# Redesigning a minibinder, step by step

The target is bacterial phosphoribosylglycinamide formyltransferase.

Target sequence: MGDSVKVSLEPRDPAPAKAGPAASAPGPEARAALERVRRISLALPEAHEKVAWGAPTFRVRDRLFVMFVDNHHRDGRLAIWCNAPPGVQGRLVEADPKHFFVPPYVGPGGWIGVRLDTGLEWRVVAGIVREAYKVVAPKRLITALEQARTRV

Starting binder: PPSLAEVIRRLRALLKRDISPEAREAAFARAFAYFMEKYASGESEDYDEEEQEEDEEALEEFEREIFA

Structure prediction before any mutation:
Amino acid sequence: MGDSVKVSLEPRDPAPAKAGPAASAPGPEARAALERVRRISLALPEAHEKVAWGAPTFRVRDRLFVMFVDNHHRDGRLAIWCNAPPGVQGRLVEADPKHFFVPPYVGPGGWIGVRLDTGLEWRVVAGIVREAYKVVAPKRLITALEQARTRV
Amino acid sequence: PPSLAEVIRRLRALLKRDISPEAREAAFARAFAYFMEKYASGESEDYDEEEQEEDEEALEEFEREIFA
């Protein structure tokens, strides 16, 4: 999402009043979804948020693993684009195209689009985000994350 | 492997031959994918944070150019 097609999450408002490209303020559903994505993503070791291309992005050591993308180019989707291990994109889209799609730009690289407006359980979303993180995170952080999971 | 600035330069040259909205968006998509391949594919490596920041700025500028 760029400035001319901004879905910027800055409090700007209201976008359509100027008849221009000003970004729409996110609705309550989008704000709630973003807060949930933040909670999931920022719980991962050394994860941080940075706005880029008008969208919140989530990174470890500045390497992106999730982008929060609301209504990209008017596609009607409230979604995240997640990095993914090889083969995961194809399996998820084939198994459940209601919730999963091939995102623009990064789709050929194996990223997975995950709809947040279709009733997918947040526990499933969290698992996908964790796998995205593991694509780019340093090995010691992945080991620490996996050890934390097995303690329970 | 070429720098992101070099990739963008090549894409701009291709756009001189085809200014359609489809070609413009395809050019941006290729630049964006190259950035993500460089900075968001696989294991962490030591890399210059300043270089990534410069590349990200260049990509944002290209986005504004493409979708202006």

Every structure and outcome here is a computed prediction, not a measurement.

## Step 1

Q: Would R12A, Q52M and E56Q be a setback for this binder?

A: Yes, predicted binding worsens. The binder's Gln56 trades glutamate's salt bridges to target Lys50 and Arg59 for a hydrogen bond to Arg59. Met52 rests against target Asp62 but loses glutamine's hydrogen bond to its backbone. Binder position 12 makes no lasting contact. The loss cannot be assigned to any one substitution.

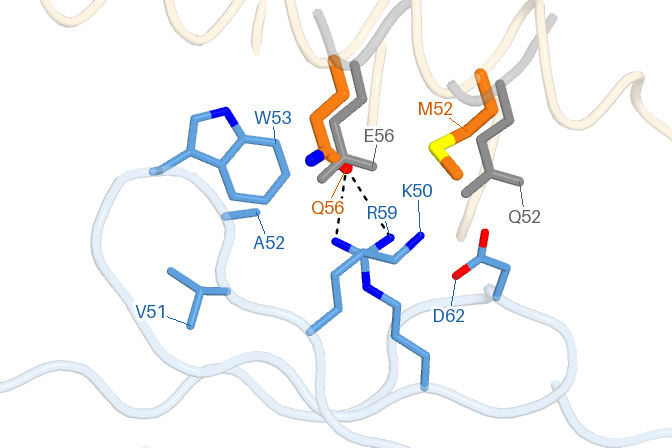
E56Q and Q52M near target Lys50, Arg59 and Asp62, with old side chains gray, new ones orange and target residues blue. These views use one predicted model apiece and draw its polar contacts as dashes; only those that persist from model to model count as bonds in the text.

## Step 2

Q: Where do A40S, S44A, Y47F and E56Q belong: stronger binder, weaker binder or no change?

A: Stronger binder, by prediction, and the new incumbent. In the binder's second helix, Ser40 keeps a backbone hydrogen bond to target Asn83 and adds packing and a hydrogen bond at target Leu64, whose backbone plausibly suits a small hydroxyl. In the following loop, Ala44 gains a backbone hydrogen bond to target Arg63, while Phe47 loses tyrosine's contacts with target Arg61 and Arg63.

Gln56 again gives up its salt bridges, but binder Glu53 now pairs with target Lys50, which may compensate.

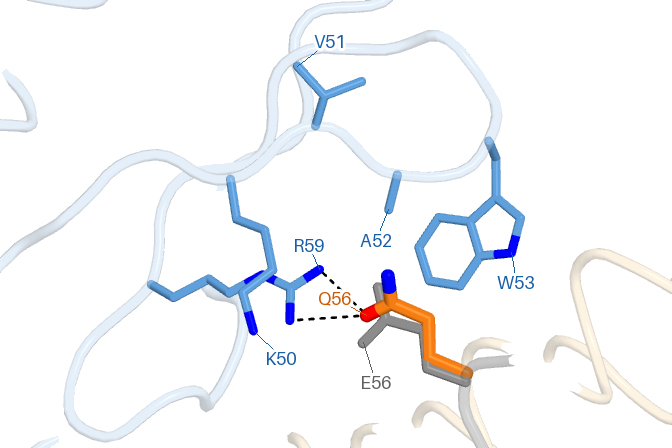
E56Q beside target Lys50, Trp53 and Arg59.

## Step 3

Q: How would V7I, E45P, Q52M and A68P change the interaction?

A: They are predicted to strengthen it, and all four carry forward. Binder Pro45 keeps the backbone hydrogen bond to target Arg63 and may stiffen the loop. Met52 loses its hydrogen bond to target Asp62 but still lies against it, now joined by binder Phe47. Binder Glu25 engages target Tyr105, while Ile7 and Pro68 stay off the interface.

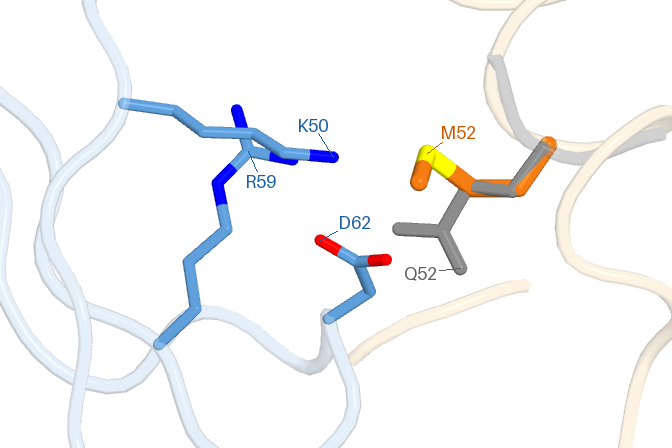
Q52M near target Asp62, with the old binder laid onto the new pose.

## Step 4

Q: Does the L14E, F28M, M52Q and Q56G variant show enhanced affinity over the incumbent?

A: No, predicted affinity is greatly diminished. Glycine at binder position 56 removes a side chain that nestles against target Ala52 and Trp53 and hydrogen-bonds to Arg59. It may also loosen the third helix. Met28 still meets target Tyr105, and Gln52 regains its hydrogen bond, but the binder shifts and its Asp46 loses a salt bridge to target Arg63.

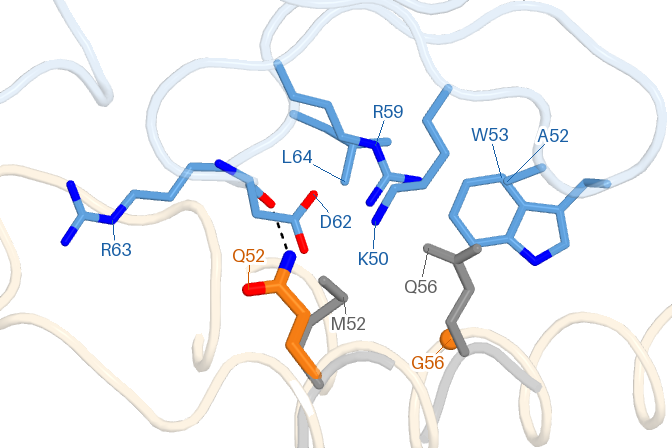
M52Q and Q56G near target Trp53, Arg59 and Asp62.

## Step 5

Q: Would L14E, G42P, D46P and F47Y move this binder backward?

A: Yes, modelled binding worsens sharply. Binder Pro46 cannot replace aspartate's charge pairing with target Arg63. Tyr47 hydrogen-bonds to the backbone of target Arg61 but abandons phenylalanine's packing against Asp62 and Arg63. Binder Pro42 settles onto target Val135, although two more prolines may overconstrain the loop.

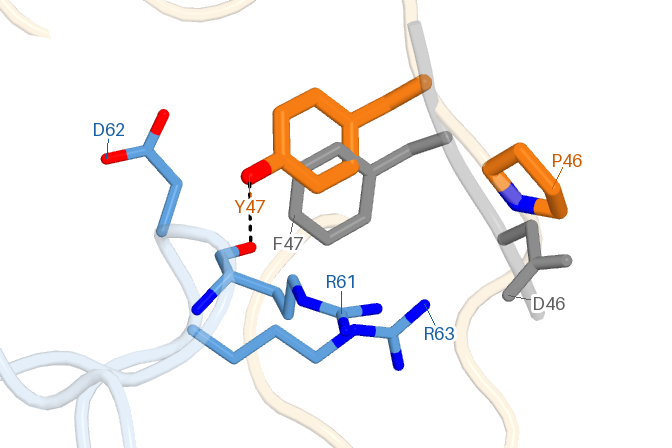
F47Y and D46P beside target Arg61, Asp62 and Arg63.

## Step 6

Q: Stronger, weaker or unchanged: which bin fits A13S, E25D, A44Q and L59I?

A: Much weaker, in the prediction. The binder's shorter Asp25 only grazes target Tyr105. Gln44 and Ile59 preserve their respective contacts with target Arg63 and Trp53, yet the binder moves and its Asp46 salt bridge breaks. That rearrangement may matter more than the contact lost at position 25.

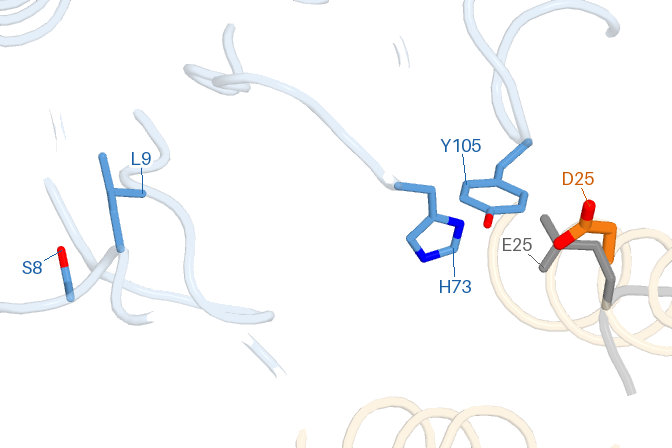
E25D near target His73 and Tyr105.

## Step 7

Q: What would A44S, P45E, M52Q and Q56E do to the interaction?

A: They are expected to weaken it greatly. All four restore starting residues. Binder Glu56 recovers salt bridges to target Lys50 and Arg59, but sits near the similarly charged Asp62. The pose changes, and binder positions 44, 45 and 46 all lose their bonds to target Arg63. The recovered charge pairs apparently cannot offset a detached loop.

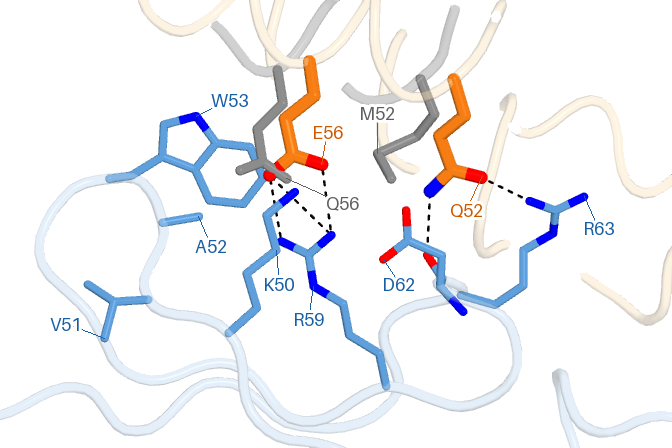
Q56E and M52Q among target Lys50, Arg59, Asp62 and Arg63.

## Step 8

Q: Do A13Q, D18S, E22S and A26E enhance affinity over the incumbent?

A: No, computed affinity is comparable, so the incumbent stays. None of these binder positions holds a contact before or after. Binder Glu25 lets go of target Tyr105, suggesting that this interaction is dispensable.

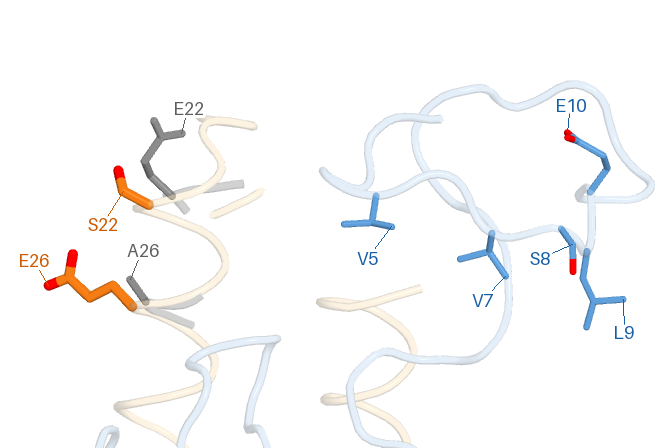
E22S and A26E with target Val7, Ser8 and Leu9.

## Step 9

Q: Would R17M, F32V, F47Y and E60V set the binder back?

A: Yes, predicted binding is far worse, and the binder cannot be placed reliably. The incumbent's Phe32 fits among target Trp53, Met67, Tyr105 and Val106, a hydrophobic patch that valine is probably too small to fill. Valine also lacks the polar side chain of binder Glu60, which hydrogen-bonds to the Trp53 backbone. Either could contribute.

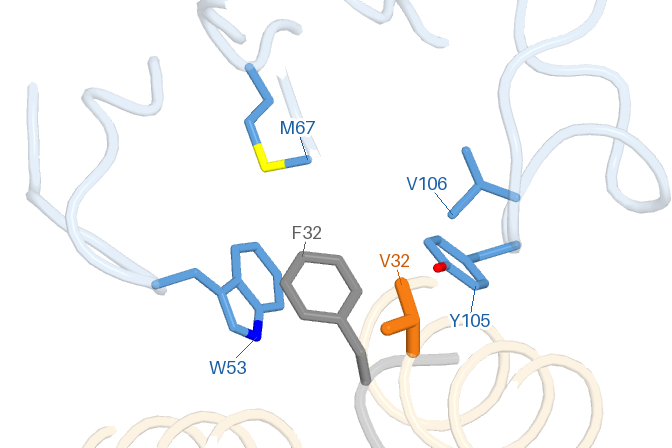
F32V with target Trp53, Met67, Tyr105 and Val106.

## Step 10

Q: Do A27W, A29M, S40Y and L59M sort as stronger, weaker or no change?

A: Far weaker by prediction, with no trustworthy pose. The incumbent's Ser40 sits against target Leu64, and its Ala29 against target Tyr105. Bulkier replacements may crowd both sites, though there are no dependable new contacts to confirm this.

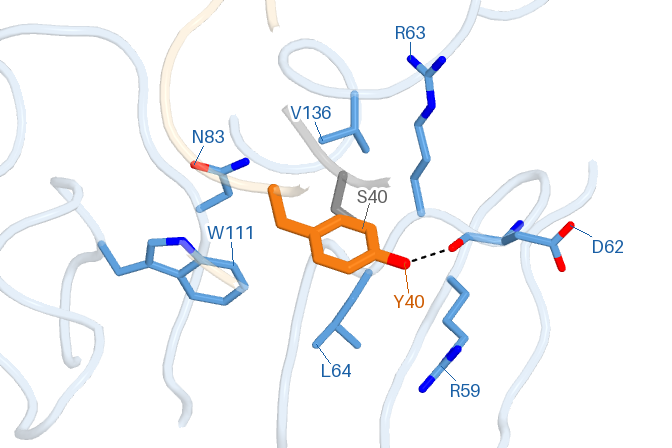
S40Y near target Leu64, Asn83 and Trp111.

## Step 11

Q: How would L14E, F28Y, A44S and Q56E affect the interaction?

A: They would weaken it, the modelling suggests. Binder Tyr28 still leans on target Tyr105, Ser44 keeps the backbone bond to target Arg63, and Glu56 regains its salt bridges while losing contact with target Ala52. The binder shifts, but the contacts do not clearly explain the decline.

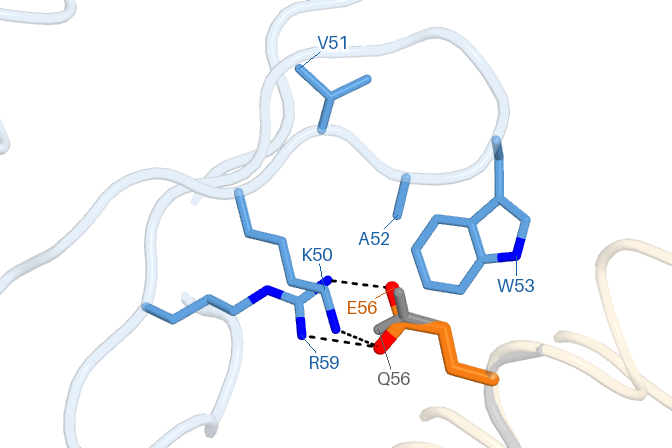
Q56E beside target Lys50, Ala52, Trp53 and Arg59.

## Step 12

Q: Is affinity enhanced in the E25S, F28P and E49P variant?

A: No, predicted affinity drops steeply. Binder positions 25 and 28 both leave target Tyr105. Pro49 removes a negative charge near target Asp62, but the binder repositions and its Asp46 salt bridge disappears. Both prolines fall in helices, which they may distort because proline lacks a backbone amide hydrogen.

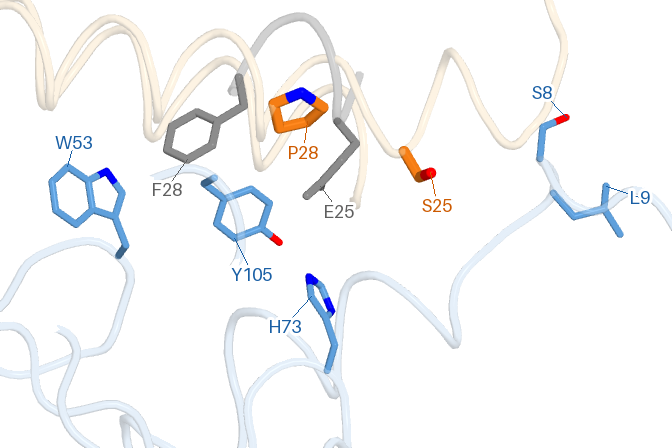
E25S and F28P near target His73 and Tyr105.

## Step 13

Q: Would the binder lose ground with A23V, S40A, S41G and E60D?

A: Yes, computed binding worsens greatly. Binder Ala40 retains the backbone bond to target Asn83 but loses serine's hold on Leu64. The shorter Asp60 still reaches target Trp53, and positions 23 and 41 remain peripheral as the pose shifts. The missing Ser40 hydroxyl is a plausible cause, though it is not tested alone.

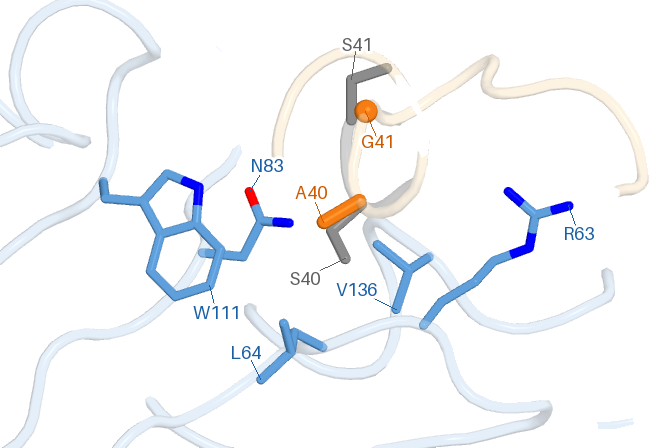
S40A and S41G near target Arg63, Leu64 and Asn83.

## Step 14

Q: Which bin takes K38R, S41G and I66V: stronger, weaker or unchanged?

A: Stronger, as predicted, and this variant becomes the incumbent. The contacts do not explain why. Binder positions 38 and 66 stay off the interface, and Gly41, like serine, merely brushes target Arg63 and Val136. Since S41G also appears in step 13, it is unlikely to account for that loss by itself.

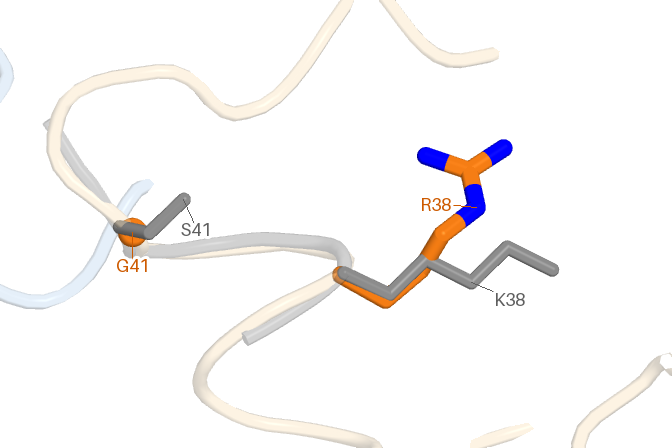
S41G and K38R, with no target residue close enough to draw.

## Step 15

Q: How would S40A, P45E, Q56E and E60Q alter the interaction?

A: They are predicted to weaken it severely. Binder Ala40 again loses target Leu64, while Gln60 touches target Trp53 without hydrogen-bonding to its backbone. Glu45 keeps its backbone bond. Binder Glu56 regains its salt bridges, but Asp46 and Glu53 lose theirs, the latter perhaps through competition for target Lys50.

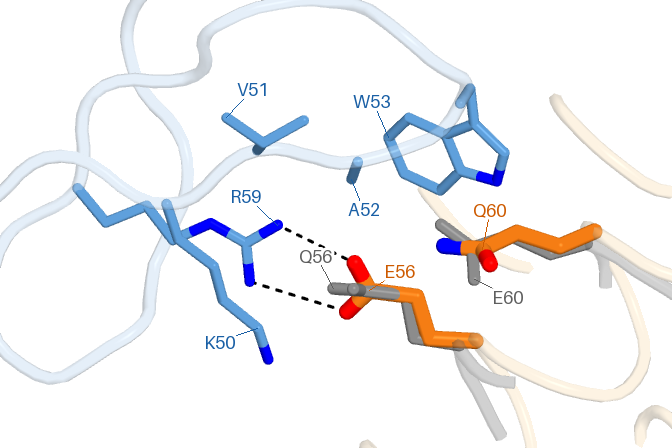
Q56E and E60Q beside target Lys50, Trp53 and Arg59.

## Step 16

Q: Does the S40K, F47I and E60N variant improve on the incumbent's affinity?

A: No, expected affinity is much diminished, and no reliable placement emerges. Lysine may be too long for the binder's Ser40 site, isoleucine lacks the ring that lies against target Asp62 and Arg63, and asparagine may engage target Trp53 less well. Their effects cannot be separated.

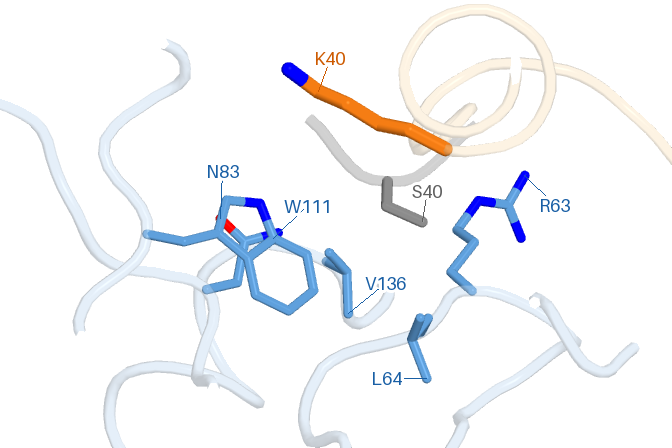
S40K near target Leu64, Asn83 and Trp111.

## What this target wants

The best design comes from step 14 and carries the substitutions of steps 2, 3 and 14. It has a confidently modelled interface and is predicted to bind far better than the start.

Final binder: PPSLAEIIRRLRALLKRDISPEAREAAFARAFAYFMERYSGGEAPDFDEEEMEEDQEALEEFEREVFP

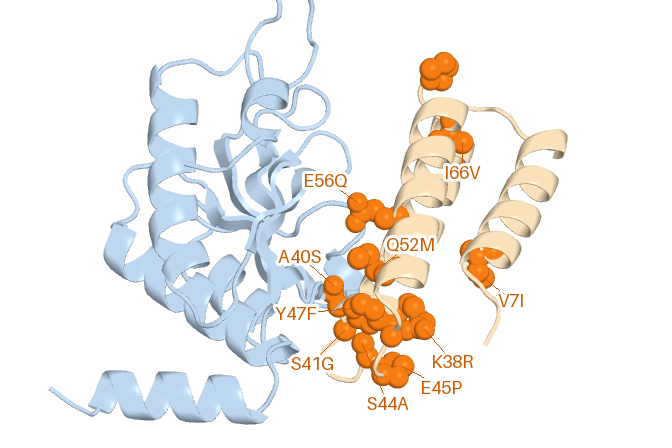
The final complex, with the target pale blue, the binder pale orange and changed side chains as orange spheres.

The predictions favor a hydrophobic face built from binder Phe28, Ala29, Phe32, Phe35, Met36 and Leu59, covering the patch around target Trp53, Tyr105 and Val106.

Around it, they favor a small hydroxyl at binder position 40 for target Leu64, neutral glutamine at 56 for target Arg59, and glutamates at 53 and 60 for target Lys50 and Trp53. The binder loop holds target Arg63 through the backbones of Ala44 and Pro45, the charge of Asp46 and the ring of Phe47.

They disfavor replacing binder Phe28, Ser40, Phe47 or Glu60, restoring glutamate at 56, putting glutamate at 14, and breaking the Asp46 salt bridge. Because substitutions always come in groups, these preferences are inferences from recurring patterns.